Interviewer: The target is a 4Fe-4S ferredoxin-type domain-containing protein from Actinomycetota.

Target sequence: MRVFAVTGDCAGCGACLRTCPERAIRPAPRGSPAPLVVLEDRCTGCAECAEVCPVVACVQVEEGEERD

Starting nanobody sequence: QVQLQESGGGLVQPGGSLRLSCAASGDISELLLEGWYRQSPGKQRELVATIFWDGRRYHVYSVKGRFTISRENAKNAWYLQMNSLKPEDTGVYYCHAIDDDLRESWGQGTQVTVSS

This is the structural model for those sequences.
């Protein structure tokens, strides 16, 4: 399933936060390589965040190696 | 929501320096990030620099090495030190913040003019 992620290239502009229809983008845990995290269970894969990001910090990823 | 007020703008010659300050009405230690934007005449407001809750900083390429964002949590303020100013840096500078509920706050703007 297609989902998106925020990378460490993030500039902190807030454009992705404003555009995400599911409000899936949250502050990342301390120690994360990026300042923001996308909640995969809310992400629909619409790609709006990637389209608005001025520094290409919102990228498509595959749903990870999810295991319980 | 915090309320923001800029200060420190002015007229300066090319090569000069200015230090902008943003004062916040509330505790900034709970903000996700703080930043500075600028708007030149006839152009859209653009990001200049950001400082994140964990202290990570970002500066846009055109100001990297010349501008430095910093923060003083104890004073509920953050700053933009601007060195080696160029005429293209002219514009209205706005401070910006995003809180832990992802609400945004903006200042009213302070004019910076770089002209010989």

Designer: All structures and binding effects here are computed rather than measured, and they could be mistaken.

Interviewer: Numbering sequentially, the first step makes Leu32Val and Leu33Thr in the binder's CDR1, and Thr50Pro and Arg56Leu in CDR2. The leucines touch target Pro27 and Gly12 respectively, Thr50 hydrogen-bonds to target Ala11's backbone, and Arg56 grazes the target's Ser32–Pro35 loop. Is this worth synthesizing for tighter binding?

Designer: No, it is predicted to bind worse, so the starting design remains the baseline. No reliable pose emerges. Proline cannot supply threonine's hydrogen bond, which may contribute.

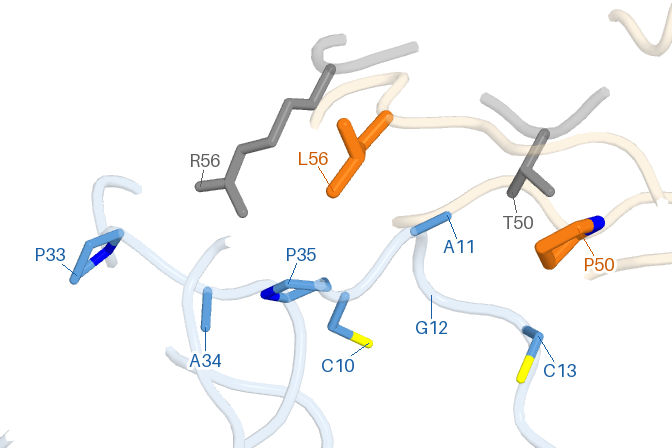
Arg56Leu and Thr50Pro near target Ala11 and Pro33, with old side chains gray, new ones orange and target residues blue. In every panel, a dashed line is a polar contact in that particular model; the description keeps to bonds found in a majority of the models.

Interviewer: In CDR3, Ile98 rests against the target's helical Leu17. What is the impact of Ile98Trp?

Designer: Predicted binding is essentially unaffected, and the baseline stays. The larger ring also reaches target Gly14 and Arg18, but binder Leu47 loses target Ala11, so gains and losses may cancel.

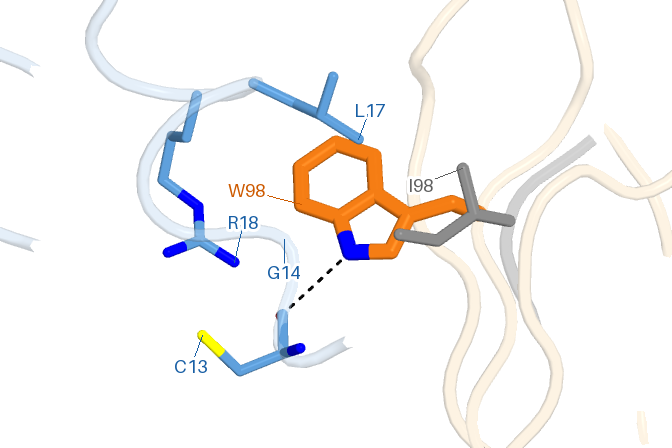
Ile98Trp beside target Gly14, Leu17 and Arg18.

Interviewer: Now combine Leu32Phe, Leu33Thr, Phe52Leu and Ile98Trp. The old residues touch target Pro27, Gly12, Gly12 plus Pro35, and Leu17, respectively. Is this stronger than the baseline?

Designer: Yes, it is predicted to be stronger, and all four carry forward. Phe32 spans target Pro27, Pro35 and Leu36, while Leu52 meets Ala11 and Pro35. Thr33 and Trp98 hydrogen-bond to the target backbone at Gly12 and Cys13. That loop's small residues probably leave its backbone accessible, though no single replacement can take the credit.

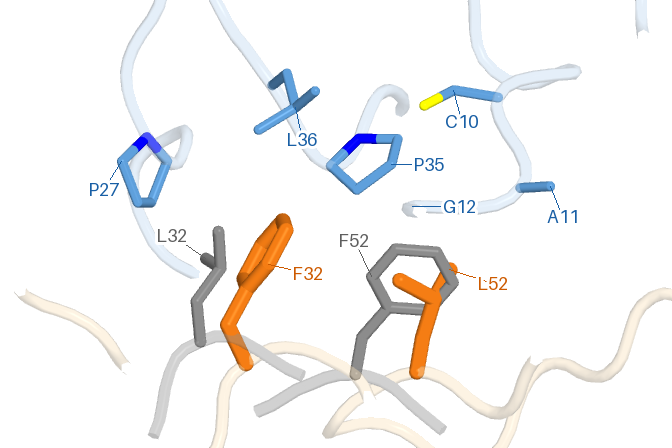
Phe52Leu and Leu32Phe with target Ala11, Pro27, Pro35 and Leu36.

Interviewer: Take Thr33Leu, Thr50Phe, Leu52Val and Asp100Leu. The threonines bond to the target backbone at Gly12 and Ala11, Leu52 touches target Ala11 and Pro35, and Asp100 skims target Pro27. Stronger or weaker?

Designer: Much weaker in the prediction, with no dependable pose, so the baseline holds. Removing both hydroxyls plausibly undoes the binder's grip on that backbone.

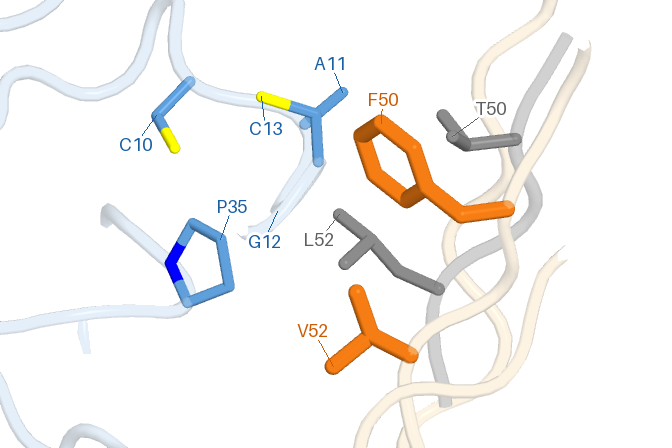
Thr50Phe and Leu52Val near target Ala11, Gly12 and Pro35.

Interviewer: Consider His96Asp, Trp98Tyr, Leu102Tyr and Glu104Trp in CDR3. His96 brushes target Cys13 and Arg18, and Trp98 lies across target Cys13, Gly14, Leu17 and Arg18. Leu102 touches target Leu17, Arg26 and Pro27, and Glu104 forms a salt bridge with target Arg18. Does this reduce affinity?

Designer: Yes, predicted affinity falls sharply, and the set is dropped. The complex cannot be modelled convincingly, perhaps because new bulk crowds the target helix.

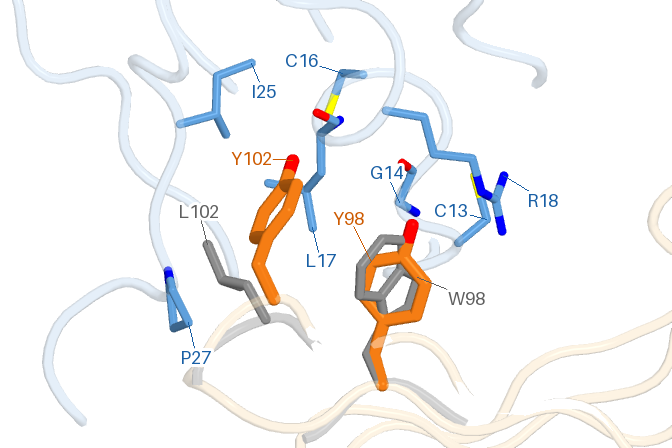
Leu102Tyr and Trp98Tyr near target Cys13, Leu17 and Arg18.

Interviewer: Binder Asp100 only grazes target Pro27. With Asp100Asn, is the complex more or less stable?

Designer: About equally stable, as computed, so Asp100 stays. Asparagine makes the same faint contact, suggesting the charge matters little in this baseline.

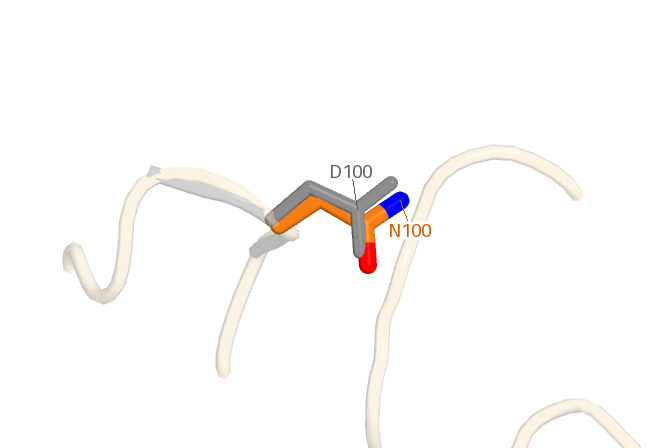
Close-up of Asp100Asn.

Interviewer: CDR2's Trp53 lies against target Arg30, and Glu104 pairs with target Arg18. Is the variant with Trp53Tyr and Glu104Gln worth making?

Designer: Yes, it is predicted to bind better and becomes the baseline. Tyr53 keeps the Arg30 contact and adds a hydrogen bond to target Gly31's backbone. Gln104 trades the salt bridge for a hydrogen bond and packing with Arg18. Binder Trp98 also gains target Gly12 and Pro27. Either replacement could be responsible.

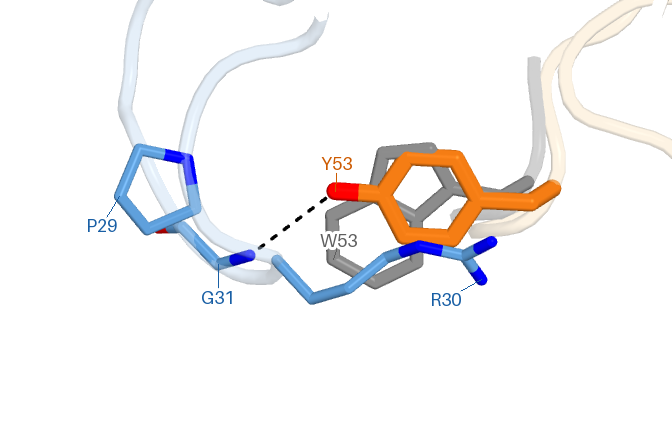
Trp53Tyr beside target Pro29, Arg30 and Gly31.

Interviewer: Glu30 in CDR1 has no lasting target contact. How does Glu30Gln affect binding?

Designer: Predicted strength decreases, so Glu30 stays. Gln30 just brushes target Arg30, while binder Tyr58 leaves target Val55 and bonds to the Gly8 and Cys10 backbone. These contacts don't explain the decline, though a weaker long-range attraction to Arg30 might.

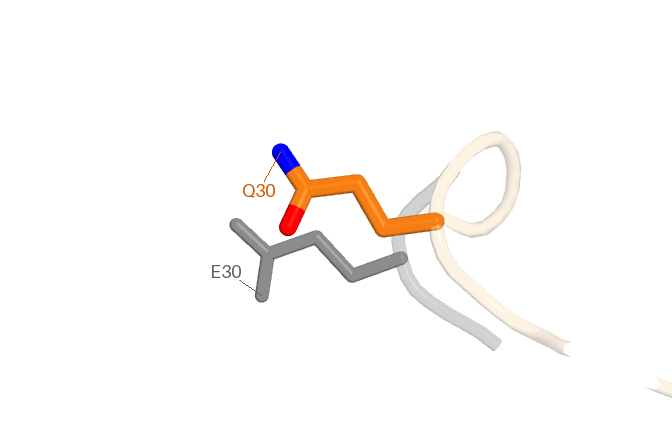
Close-up of Glu30Gln.

Interviewer: Tyr53 touches target Arg30 and bonds to target Gly31. Does Tyr53Trp give a stronger binder than the baseline?

Designer: No, the prediction is far weaker, and tyrosine stays. Tryptophan still lies against Arg30 but loses the Gly31 bond. This lone replacement suggests that tyrosine's ability to do both drives the earlier gain.

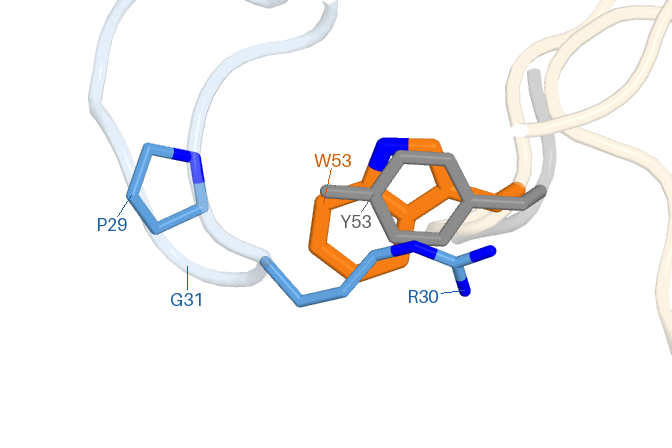
Tyr53Trp beside target Arg30 and Gly31.

Interviewer: Next come Thr33Gln, Tyr53Arg, Tyr58Arg and Gln104Asn. On the target, Thr33 holds Gly12, Tyr53 holds Arg30 and Gly31, CDR2's Tyr58 touches Ala11 and Val55, and Gln104 bonds to Arg18. Which word fits, stronger or weaker?

Designer: Weaker, by a wide predicted margin, and none is kept. There is no trustworthy pose. Arg53 might repel target Arg30, but the four effects can't be separated.

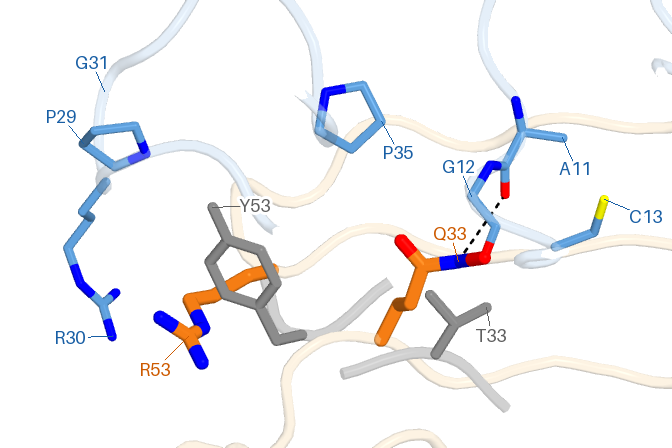
Thr33Gln and Tyr53Arg near target Gly12, Arg30 and Gly31.

Interviewer: Phe32 covers target Pro27, Pro35 and Leu36, and Tyr53 engages target Arg30 and Gly31. Does Phe32Val with Tyr53Arg lower affinity?

Designer: Yes, steeply, according to the prediction, so the baseline stands. No clear pose forms. Valine is probably too short to span that nonpolar patch, and arginine again brings like charges together.

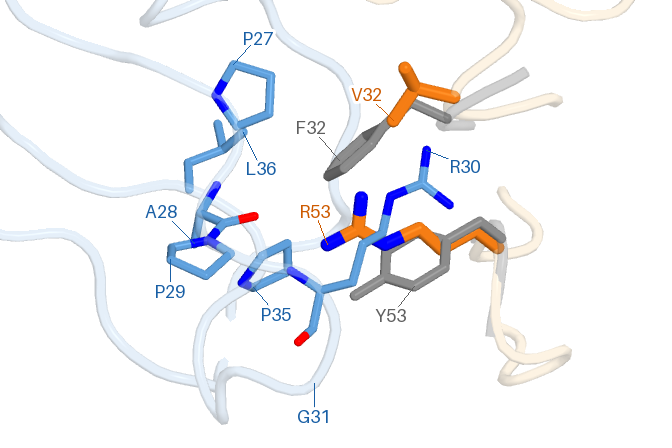
Tyr53Arg and Phe32Val near target Pro27, Arg30, Pro35 and Leu36.

Interviewer: Gly55 in CDR2 makes no consistent target contact. Would Gly55Asp make the complex more or less stable?

Designer: Computed stability is about the same, and Gly55 stays. The aspartate also finds no partner, which probably explains it, although binder Arg56 now touches target Pro35.

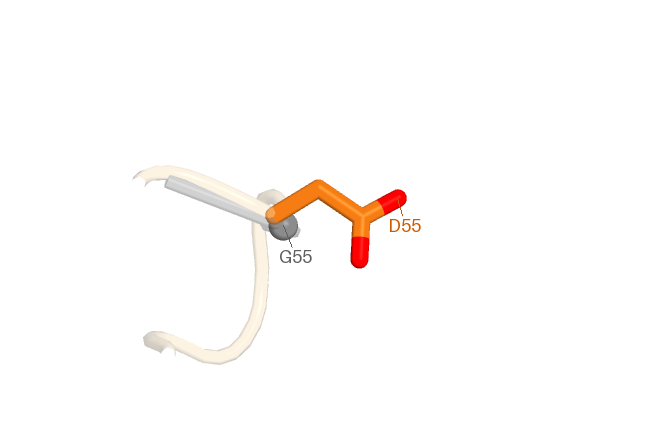
Close-up of Gly55Asp.

Interviewer: Thr33 bonds to the target backbone at Gly12, and Tyr53 at Gly31. Is Thr33Leu with Tyr53Gln worth synthesizing?

Designer: No, it is expected to bind far worse and is set aside. The binder shifts: Leu33 only skims the target, Gln53 loses contact, Phe32 leaves target Pro35, and Thr50's bond moves from target Ala11 to Gly12. The replaced residues likely help fix the binder's position.

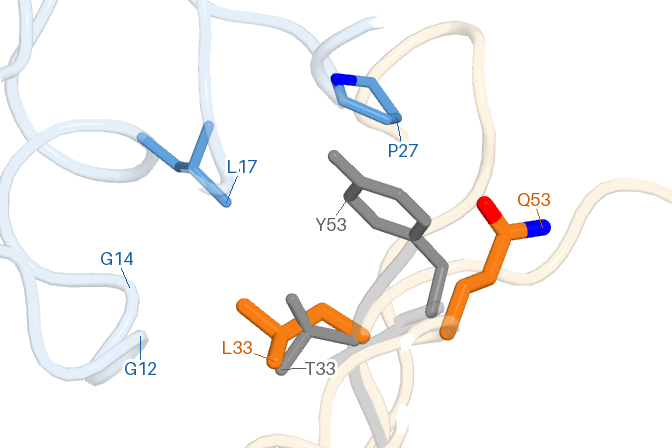
Thr33Leu and Tyr53Gln with target Gly12, Gly14, Leu17 and Pro27.

Interviewer: Tyr53 holds target Arg30 and Gly31. Trp98 bonds to the target's Gly12 and Cys13 backbone and also covers Gly14, Leu17, Pro27 and Leu36. What do Tyr53His and Trp98Glu do to binding?

Designer: Predicted strength decreases greatly, with no credible pose, so neither is kept. Glutamate likely suits that largely nonpolar surface poorly, and histidine may be too short to reach Gly31.

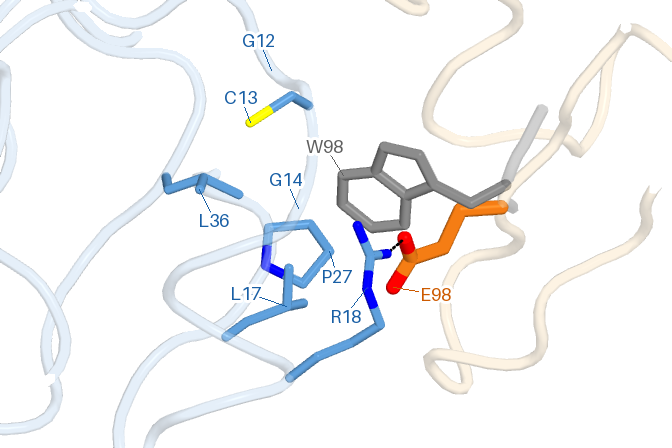
Trp98Glu near target Gly12, Cys13, Leu17, Pro27 and Leu36.

Interviewer: Tyr58 rests on target Ala11 and Val55. Is Tyr58Arg, by itself, stronger than the baseline?

Designer: Yes, it is predicted stronger and becomes the new baseline. Arg58 keeps Ala11 and hydrogen-bonds to the target backbone at Gly8 and Cys10. Tyrosine makes similar bonds in the Glu30Gln variant without a predicted gain, so arginine's charge may matter too, with target Asp9 nearby. A useful replacement can evidently hide in a poor combination, as this one does earlier.

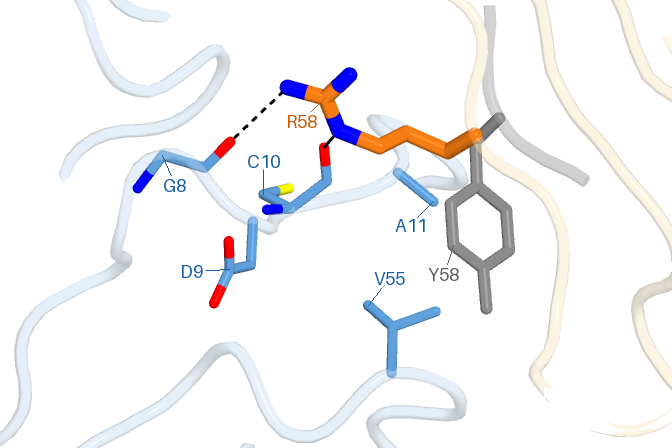
Tyr58Arg beside target Gly8, Asp9, Cys10 and Ala11.

Interviewer: Take Phe32Tyr, Tyr53Leu, Arg56Asn and Leu102Gln. On the target, Phe32 covers Pro27, Pro35 and Leu36, Tyr53 holds Arg30 and Gly31, Arg56 bonds to Pro33's backbone, and Leu102 touches Leu17 and Pro27. Stronger or weaker?

Designer: Far weaker, as modelled, so the baseline holds. Tyr32 bonds to target Pro35's backbone but loses Leu36, Gln102 loses Pro27, and Leu53 and Asn56 disengage. The salt bridge that binder Asp100 makes with target Arg30 in this baseline also disappears. The new bond apparently cannot offset so much loss.

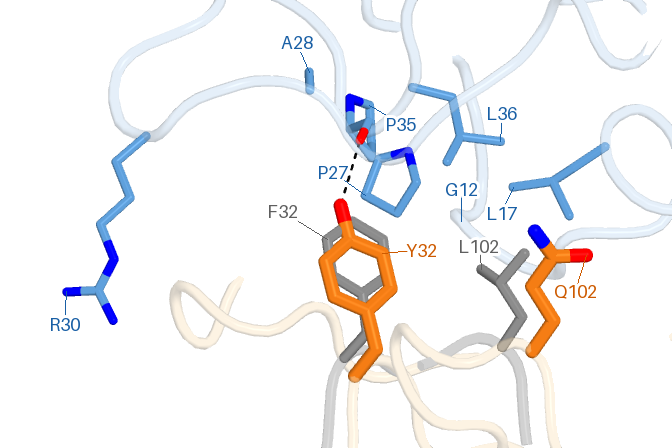
Phe32Tyr and Leu102Gln near target Leu17, Pro27, Pro35 and Leu36.

Interviewer: Thr50 both touches and hydrogen-bonds to target Ala11, while Arg56 bonds to target Pro33. Does Thr50Ser with Arg56Asn reduce affinity?

Designer: Yes, predicted affinity drops, and both are discarded. Serine keeps the bond but loses the packing, probably for want of threonine's methyl. Asn56 seems too short to reach the target, and binder Tyr53 loses its bond to target Gly31.

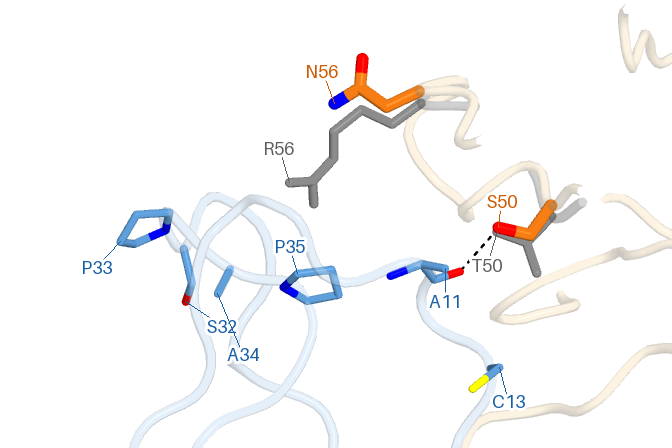
Thr50Ser and Arg56Asn near target Ala11 and Pro33.

Interviewer: Arg56 bonds to target Pro33, and Asp100 pairs with target Arg30. With Arg56Phe and Asp100Ser, is the complex more or less stable?

Designer: Much less stable by prediction, so the baseline remains. No pose is well supported. Phenylalanine's ring cannot donate the hydrogen bond and serine cannot form the salt bridge, so either loss may contribute.

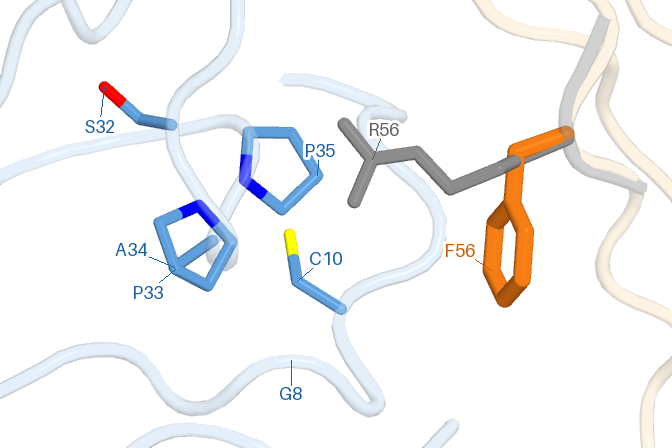
Arg56Phe near target Ser32, Pro33, Ala34 and Pro35.

Interviewer: Leu52 in CDR2 sits against target Pro35. Is Leu52Phe worth making for tighter binding?

Designer: No, it is predicted to bind far worse, without a reliable pose, and leucine stays. The starting design accommodates phenylalanine here, so the changed neighbours, perhaps Phe32, may leave too little room.

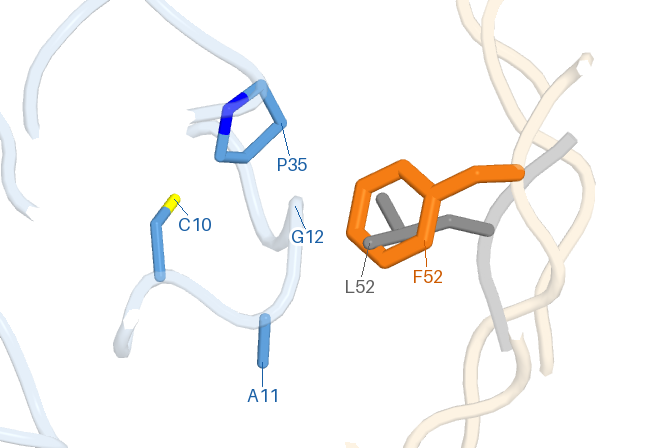
Leu52Phe near target Ala11, Gly12 and Pro35.

Interviewer: Which design comes out best overall?

Designer: The one carrying Leu32Phe, Leu33Thr, Phe52Leu, Trp53Tyr, Tyr58Arg, Ile98Trp and Glu104Gln. It is predicted to bind far better than the start, with a confidently modelled interface.

Final sequence: QVQLQESGGGLVQPGGSLRLSCAASGDISELFTEGWYRQSPGKQRELVATILYDGRRRHVYSVKGRFTISRENAKNAWYLQMNSLKPEDTGVYYCHAWDDDLRQSWGQGTQVTVSS

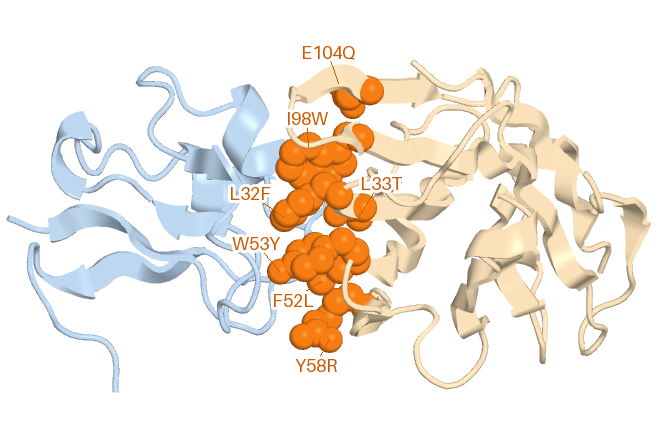
The final complex, with the target pale blue, the binder pale orange and side chains that differ from the start as orange spheres.

Interviewer: What does this target want from a binder?

Designer: The predictions favor side chains that hydrogen-bond to its loop backbone. Binder Thr33, Thr50, Arg58 and Trp98 do this along target Gly8 to Cys13, while Tyr53 and Arg56 reach target Gly31 and Pro33. They also favor fitted nonpolar packing, with binder Phe32, Leu52, Trp98 and Leu102 covering target Leu17, Pro27, Pro35 and Leu36, and framework Leu47 against target Cys13 and Pro54. Binder Asp100 and Gln104 meet target Arg30 and Arg18, though their individual value is uncertain.

The clearest single-replacement evidence supports tyrosine at binder position 53, arginine at 58, leucine rather than phenylalanine at 52, and keeping Glu30. Combined replacements argue, less specifically, against removing the hydroxyls at 33 and 50, shortening 32 or 56, or putting charge at 53 or 98.